Designing a minibinder against a YceI-like protein

A lone histidine sits in the helical part of this site, with leucine, tyrosine and glutamate side chains nearby and loops carrying methionine, proline and several lysines. The target is a YceI-like domain-containing protein from Chitinophagaceae, and the sequence shown may be just one domain of it.

Target sequence: MKRLWVVAAVLCMYSAAAQERFFTKTGTVRFYSKAPMEDIEAVNNTVTAVLDGSSGAFQFAVQMKGFQFRKALMQEHFNENYVESEKYPRAEFRGALTDKAAVAYGKDGTYNVVVKGRLSLHGITREVQAPGTLQVQGGRVTGKSNFTILLSDYNIAIPALVKDKLSNRITITIDLDLEPLKG

Starting binder, a helical design of 68 residues: PILVVIIVIILLIVAIRNGVDIEEYLYYVYFFFRKYLRGDLQSPEELRREMRRILEEFERRAEEKRAR

Structure prediction before any mutation:
């Protein structure tokens, strides 16, 4: 008799964890570039993201002025001279998990995924494919990914004077703690 | 325009004193000059403030190199 209510409690927990849509407004995007003149590192903790568990659709948006640099002068150069944040205030990604069936959102665990879609940055849109992980735990989904882009693909120019001292290759790290949207 | 020349010379002197590479010096001077030509640095106070920001960066980079 006691074992029946324990099983019912566990089943209720699994049912509550079966969410179709997940979101955050406080996701983290870091970018990093190691270069002889200066290592470039910035963090944005106000990333918005939505993941549709049934379709596999995934989107995120980043306000370019939300990137925080350790050096204020570099932050100013980033916004005014590199990405031109006044003219192009937002970076956006729209895509999907390549295998939506690979993730069981009602079952705790870590799932390896690949996301493919279009990244819009600096007014230029390019297709991007990135590996990542989704960790499902207690109805929450934690997403992590690491990928690279080239600044030249987005018409972000490095001044010729320092072209050999700054890197065209940027490593992007994404860390999302997604919450169920229903409620 | 005379104040801008004075600032560039001051930045050069401080860059030399702090061991800042010529390419790094020219990088900061380039962006300073670009702000000036764009009209963002119109008053003597604005010019001096921007110079101070760059001088502080030169000193900080020198301290980082010594700490390595």
């Amino acid at each position: 008799m006691k074992r029946l209510w324990v099983v019912a409690a566990v089943l209720c927990m699994y049912s509550a964890a079966a969410q179709e849509r997940f979101f955050t407004k406080t996701g983290t995007v870091r970018f990093y570039s190691k270069a002889p003149m200066e290592d470039i590192e910035a963090v944005n903790n106000t990333v918005t993201a939505v993941l549709d568990g049934s379709s596999g659709a995934f989107q995120f948006a980043v306000q370019m002025k939300g990137f925080q640099f350790r050096k204020a002068l570099m932050q100013e150069h980033f916004n005014e001279n590199y990405v031109e944040s006044e003219k192009y205030p937002r970076a956006e990604f729209r895509g999907a998990l390549t295998d939506k069936a690979a993730v069981a959102y009602g079952k705790d665990g870590t799932y390896n995924v690949v996301v493919k879609g279009r990244l819009s940055l600096h007014g230029i849109t390019r297709e991007v494919q990135a590996p990542g992980t989704l960790q499902v735990q207690g109805g929450r989904v934690t997403g992590k990914s690491n990928f690279t882009i080239l600044l030249s693909d987005y018409n972000i120019a490095i001044p010729a004077l320092v072209k050999d001292k700054l890197s065209n290759r940027i490593t992007i790290t994404i860390d999302l703690d997604l919450e169920p949207l229903k409620g | 325009p005379i104040l801008v020349v004075i600032i560039v010379i001051i930045l050069l002197i401080v860059a030399i004193r702090n061991g800042v590479d010529i390419e790094e010096y020219l990088y900061y001077v380039y962006f300073f000059f670009r702000k000036y030509l764009r009209g963002d640095l119109q008053s003597p106070e604005e010019l001096r403030r921007e110079m101070r920001r760059i001088l502080e960066e030169f000193e900080r980079r020198a301290e980082e190199k010594r700490a390595r």

Every structure and binding change described here is a computational prediction, not an experimental observation. Each trial makes its substitutions in the parent, the best design so far, and is compared with it. The first parent is the starting binder, which cannot be placed on the target with confidence.

1. What happens with Y to E at position 28, in the binder's second helix? Without a reliable placement, Y28 has no known contacts. The variant ranks lower and is dropped. It cannot be placed either, so the cost of trading an aromatic ring for a negative charge has no structural explanation here.

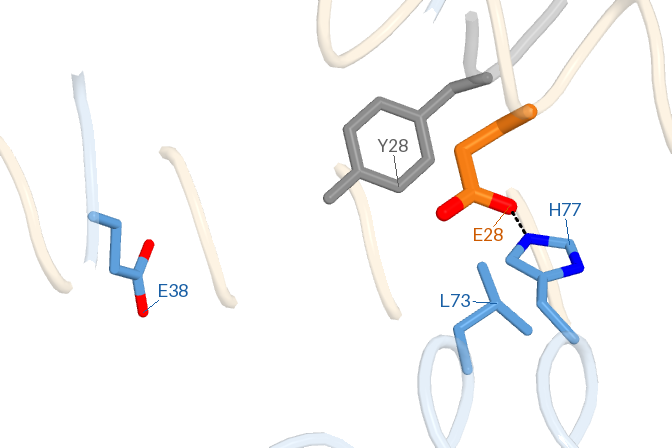
Y to E at position 28 near target E38, L73 and H77, with the old side chain in gray, the new one in orange and the target's residues in blue. Here and below, any dashes link polar atoms that lie close in one sampled model; the text goes by what most predictions agree on, which may be fewer bonds.

2. How does the design respond to F to Q at position 31, on the same helix? The partners of F31 are likewise unknown. Predicted binding is weaker, and the starting binder stays. The placement remains uncertain, though losing a large nonpolar ring may remove surface that could be buried against the target.

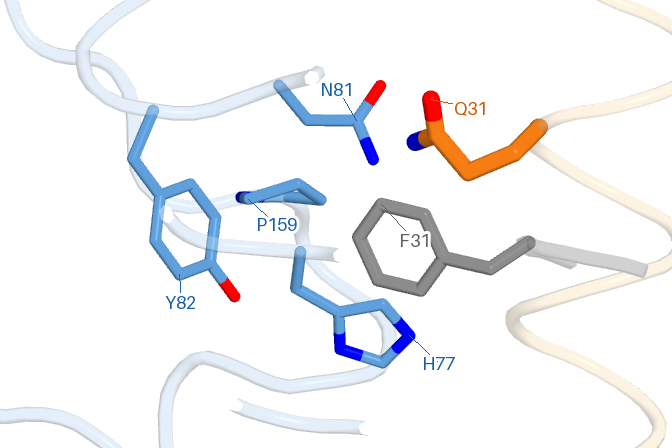
F to Q at position 31, with target H77, N81, Y82 and P159.

3. What comes of E to M at position 24 together with Y to M at position 27? Neither of these second-helix residues has contacts that can be trusted. The pair ranks lower and is discarded. The flexible, nonpolar methionines yield no settled binding position, and their separate effects cannot be told apart.

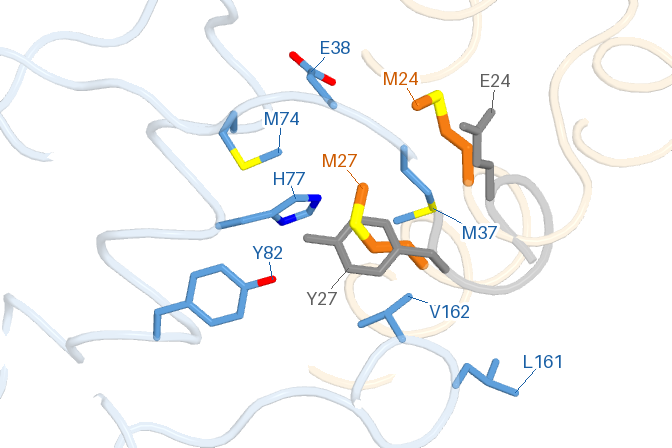
E to M at position 24 and Y to M at position 27, with target residues including M37, H77, Y82 and V162.

4. What about F to L at position 31, with R to Q at position 60 in the third helix? Again, no partners can be assigned to the old residues. Predicted affinity falls, so neither substitution is kept. Leucine preserves nonpolar character without the ring and glutamine removes a positive charge, but with the binder still unplaced, neither can be singled out.

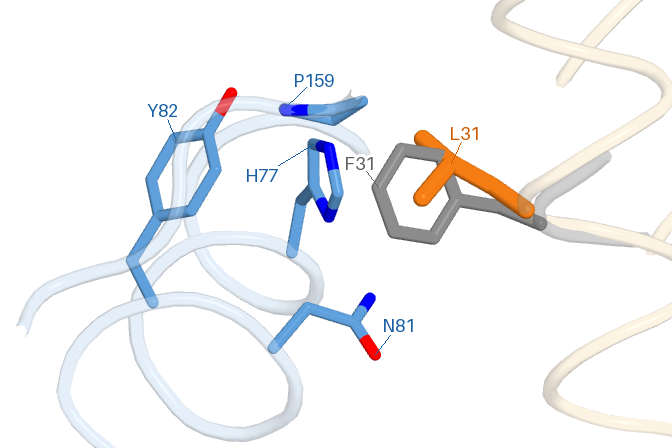
F to L at position 31, with target H77, N81, Y82 and P159.

5. Where do E to T at position 23 and R to E at position 60 lead? E23, in the second helix, and R60, in the third, have no established contacts. The design ranks higher and becomes the parent, now with a credible position on the target. T23 hydrogen-bonds to target K165, while E60 forms a salt bridge with target R70 and rests against target K71. An acid probably suits this positive loop better than arginine does, although the two substitutions are not tested apart.

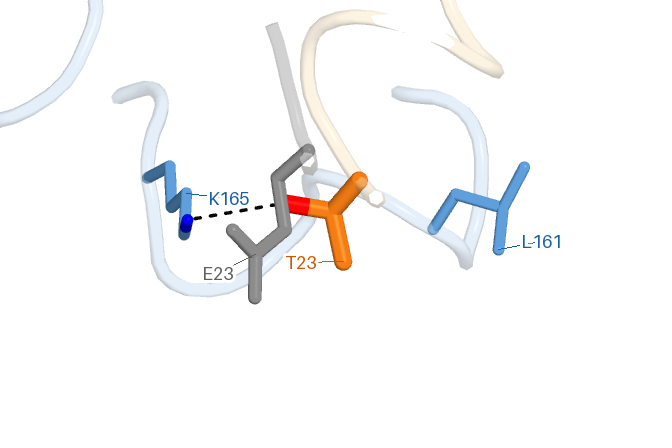
E to T at position 23, with target L161 and K165.

6. What does R to M at position 53 do? In the parent, this third-helix arginine makes a salt bridge with target E76. The modelled interaction gets weaker, and the substitution is set aside. The variant no longer has a reliable placement, perhaps because this parent depends on a charge pair that methionine cannot form.

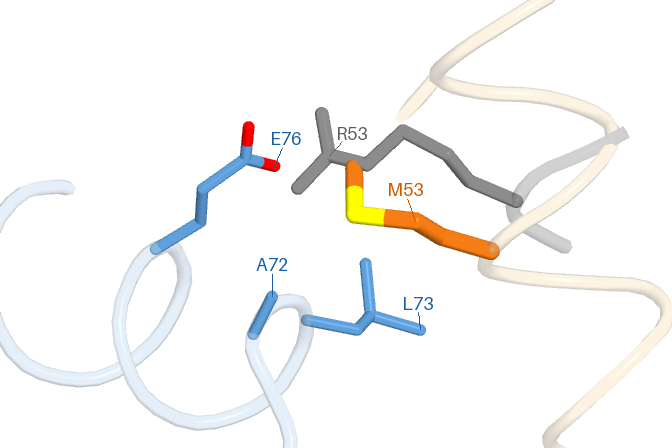
R to M at position 53, with target A72, L73 and E76.

7. And if R to M at position 53 comes with I to K at position 16? R53 pairs with target E76, while I16, in the first helix, has no persistent contact with the target. Predicted binding is stronger, and both substitutions carry forward. M53 lies against target A72 and L73, a nonpolar patch that plausibly suits it. Binder I54 also reaches L73, binder K35 gains a salt bridge with target E80, and binder R61 no longer crowds the like charge of target K71. The only difference from trial 6 is K16, yet it makes no lasting target contact, so its influence appears indirect and the contacts do not explain it.

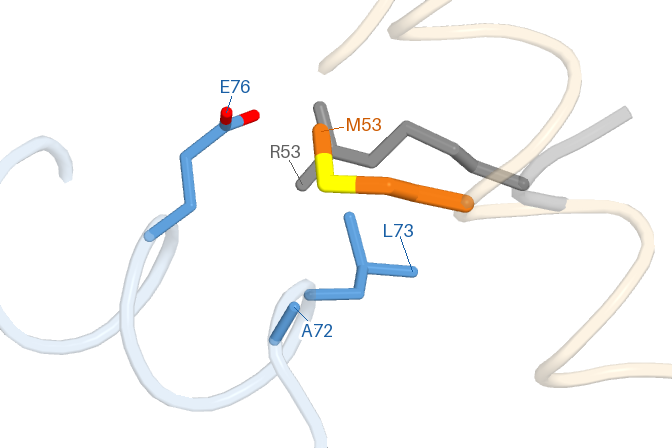
R to M at position 53, shown with target A72, L73 and E76.

8. How do F to Y at position 31 and E to R at position 64 fare? F31 nestles against target H77, N81 and P159. E64, in the third helix, forms salt bridges with target R70 and K71, though it also lies near the negative target E38. The variant ranks far lower and is rejected. No dependable placement remains. The added hydroxyl may not fit around F31's ring, and arginine would face a positive loop; either or both could be responsible.

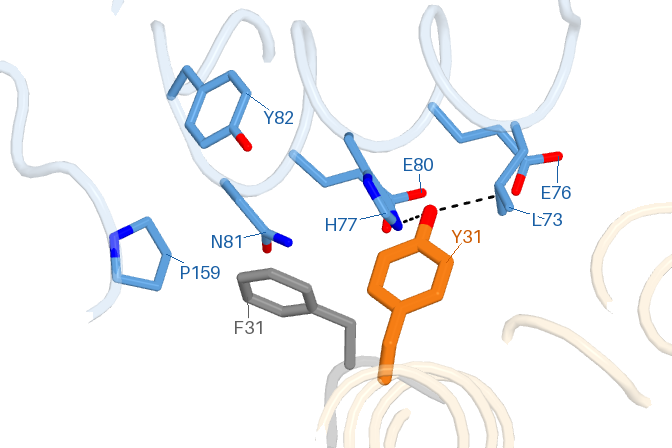
F to Y at position 31, with target residues including H77, N81, Y82 and P159.

9. What follows from R to K at position 34 and A to G at position 62? R34, in the second helix, only grazes target N81, and A62, in the third, has no regular target contact. The modelled interface improves, making this the new parent. K34 still just brushes N81, and G62 finds no partner. Elsewhere, binder E24 and E60 gain salt bridges with target K165 and K71, respectively. Binder T23 loses target L161, binder E57 loses target L73, and binder E64 loses its bridge to target R70. These mixed shifts give no clear reason for the gain.

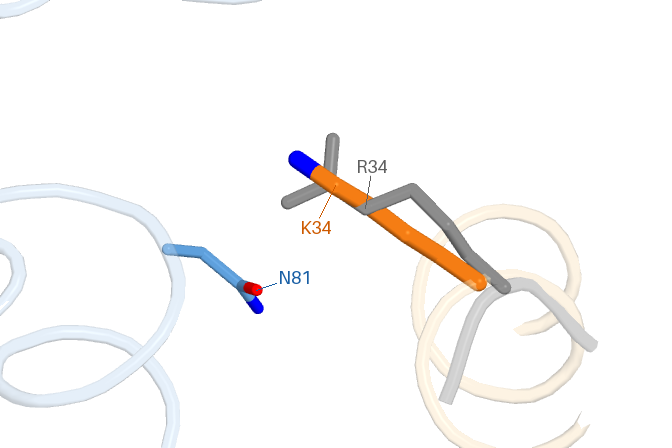
R to K at position 34, with target N81.

10. What results from V to P at position 4 with Y to E at position 28? V4, early in the first helix, makes no sustained target contact, whereas Y28 lies against target M37, L73 and H77. Predicted affinity rises, and both are retained. P4 has no steady partner either, but E28 touches target H77 and hydrogen-bonds to it. Binder E57 regains target L73 and binder E64 bridges to target K71, while binder R61 loses its bridge to target E38. The histidine may favor a carboxylate partner, but P4 arrives at the same time, and the same glutamate ranks lower in trial 1, so any benefit seems to depend on the surrounding design.

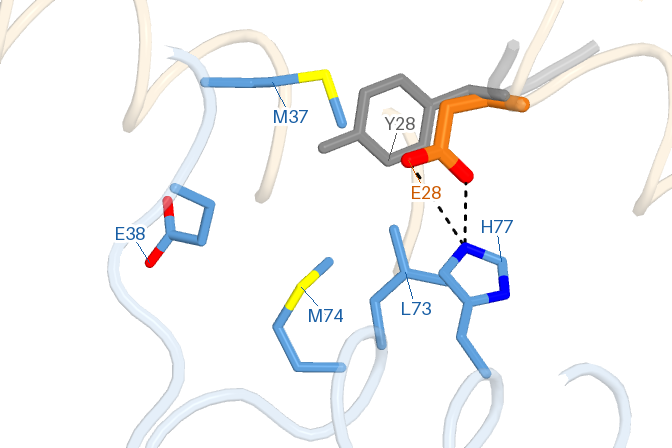
Y to E at position 28, with target M37, E38, L73, M74 and H77.

11. What is the effect of F to H at position 31 plus R to E at position 61? F31 sits against target H77, N81 and P159, and R61, in the third helix, touches target M37. Predicted binding is much weaker, and the parent stands. The variant cannot be positioned with any certainty. Histidine is smaller and more polar than phenylalanine, and E61 could be repelled by target E38, but the trial does not separate these possibilities.

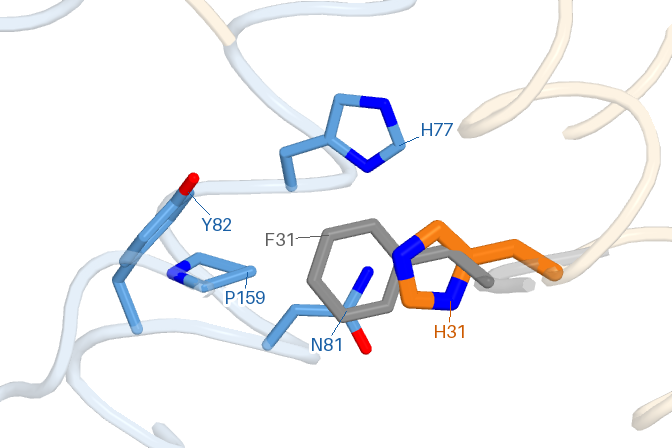
F to H at position 31, with the variant laid onto the parent's pose beside target H77, N81, Y82 and P159.

12. What happens with E to W at both position 57 and position 60? In the third helix, E57 bridges to target K71 and touches target K71 and L73, close to the like charge of target E38. E60 bridges to target R70 and K71 and also leans on K71. The modelled interface deteriorates sharply, and the pair is dropped. The binder shifts, with W57 against target K71, L73 and M74 and W60 against K71. The old salt bridges are gone, as are those from binder E24 to target K165 and binder E64 to target K71. Bulky rings seem a poor substitute for complementary charge along this loop.

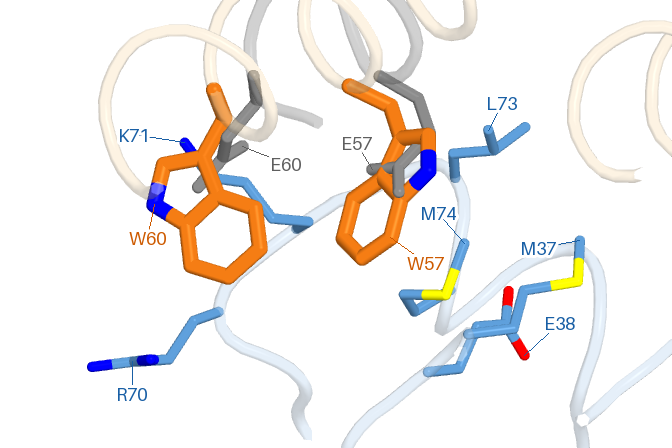
E to W at positions 57 and 60, with target residues including R70, K71, L73 and M74.

13. How does the parent take R to I at position 38 and E to Y at position 50? Binder R38, in the second helix, forms a salt bridge with target E80, while binder E50, in the third, sits near the like charge of target E76. Predicted affinity falls steeply, so neither is adopted. The variant has no trustworthy placement. Losing the bridge may outweigh any relief from repulsion, or the tyrosine may itself fit badly.

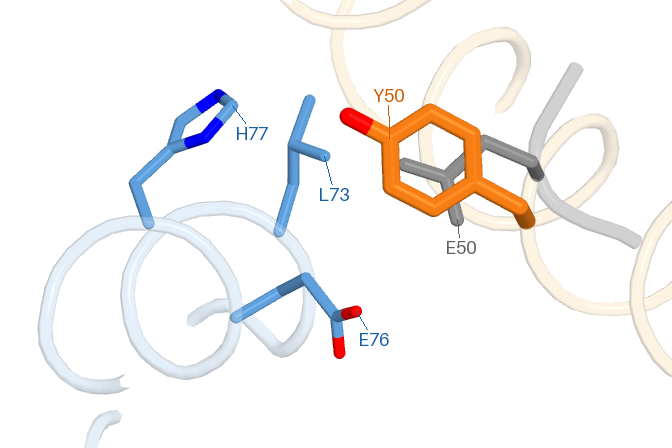
E to Y at position 50, with target L73, E76 and H77.

14. What does E to V at position 24 bring? E24 touches target M37 and forms a salt bridge with target K165. The modelled interaction gets stronger, and this variant becomes the parent. V24 keeps the M37 contact without the bridge. Binder T23 now rests on target K165 instead of hydrogen-bonding to it, binder Y30 reaches target P159, and binder R61 hydrogen-bonds to the backbone of target M37. Binder E60 and E64 lose their packing and salt bridge, respectively, with target K71. A compact nonpolar side chain probably suits the methionine, though the paired substitutions of trial 3 caution against assuming that any nonpolar residue will do.

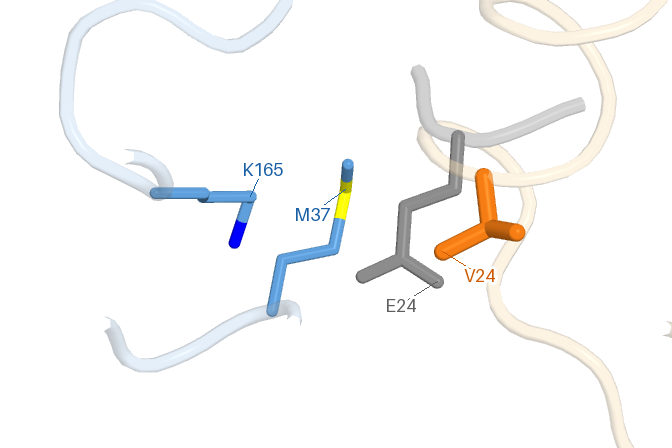
E to V at position 24, with target M37 and K165.

15. What about E to Y at position 28, restoring the starting residue? E28 lies against target L73 and H77 and hydrogen-bonds to the histidine. The design ranks far lower, and glutamate stays. With tyrosine, the binder loses its well-defined placement. This single substitution shows that E28 matters to the prediction in this parent, probably through its hydrogen bond and smaller bulk, even though the starting binder ranks higher with tyrosine.

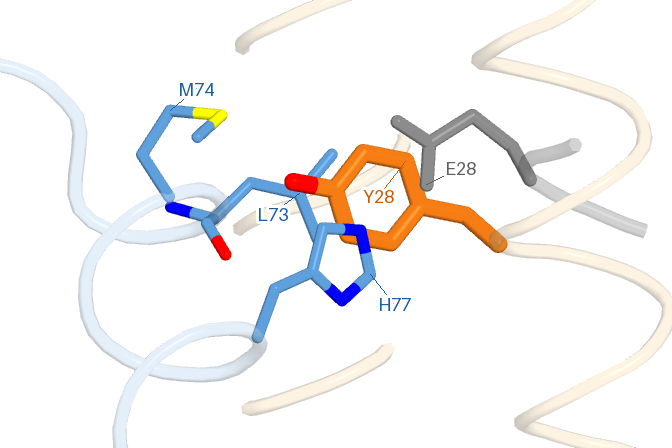
E to Y at position 28, with the variant laid onto the parent's pose beside target L73, M74 and H77.

16. What comes of Y to G at position 30? This second-helix tyrosine rests against target P159. Predicted binding is far weaker, and the substitution is not kept. G30 has no stable contact, and the binder moves. Binder Y27 leaves target M37 for target H77 and L161 and a hydrogen bond to target N81, while binder T23 and V24 lose target K165 and M37, respectively. The ring against proline likely helps hold the helix in place, and glycine may also loosen the helix itself.

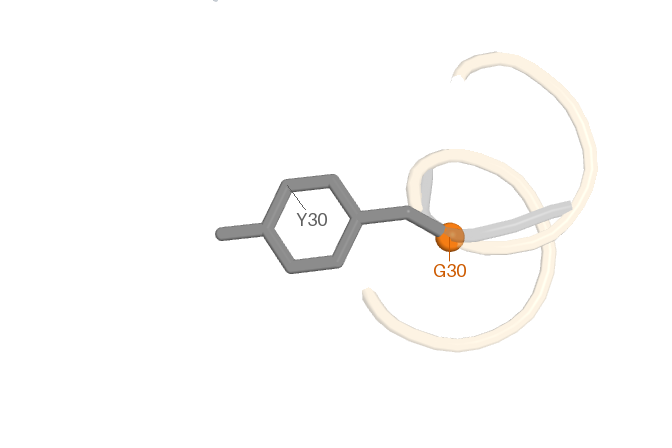
Y to G at position 30, with the old binder laid onto the new pose and no target residue close enough to be drawn.

The best design overall comes from trial 14. It ranks far higher than the start and has a confidently predicted interface. Its substitutions leave P4, K16, T23, V24, E28, K34, M53, E60 and G62 in the binder.

Final sequence: PILPVIIVIILLIVAKRNGVDITVYLYEVYFFFKKYLRGDLQSPEELRREMRMILEEFEERGEEKRAR

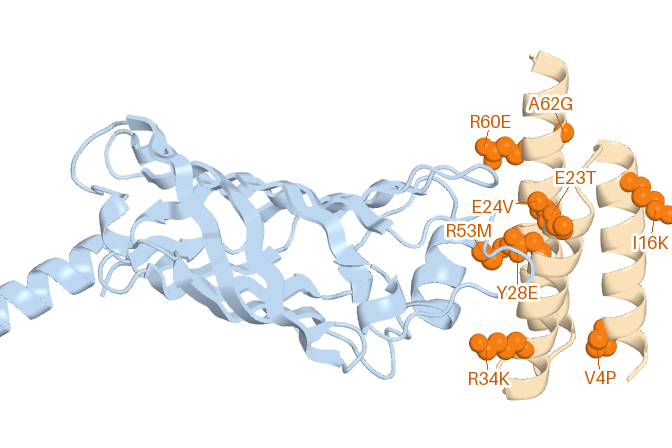
The whole final complex, with the target in pale blue, the binder in pale orange and side chains that differ from the start as orange spheres.

What does this target want from a binder? The predictions favor an interface carried by the second and third helices, with aromatic residues at its center. Binder Y27 covers target M37, P159, V162 and L166 and hydrogen-bonds to target Y82. Binder Y30 rests on target P159, and binder F31 meets target H77, N81, Y82 and P159. Every replacement of these rings ranks lower, although only glutamine at 31 and glycine at 30 are tested alone.

Around them, the predictions favor glutamate at binder position 28 for target H77, and a small nonpolar residue at 24 for target M37. In the final design, binder T23 lies against target L161 and K165, and binder M53 and I54 cover target L73. The preferences at 28 and 53 depend on the rest of the sequence.

At the edges, the predictions favor complementary charges. Binder K35 pairs with target E76 and E80, and binder R38 with E80. Binder E57 and E60 pair with target K71 and R70, respectively, and binder R61 with target E38. The changes to avoid are stripping away the central rings, returning tyrosine to position 28 in this design and, on the evidence of paired substitutions, reversing these charges or trading them for bulky nonpolar side chains.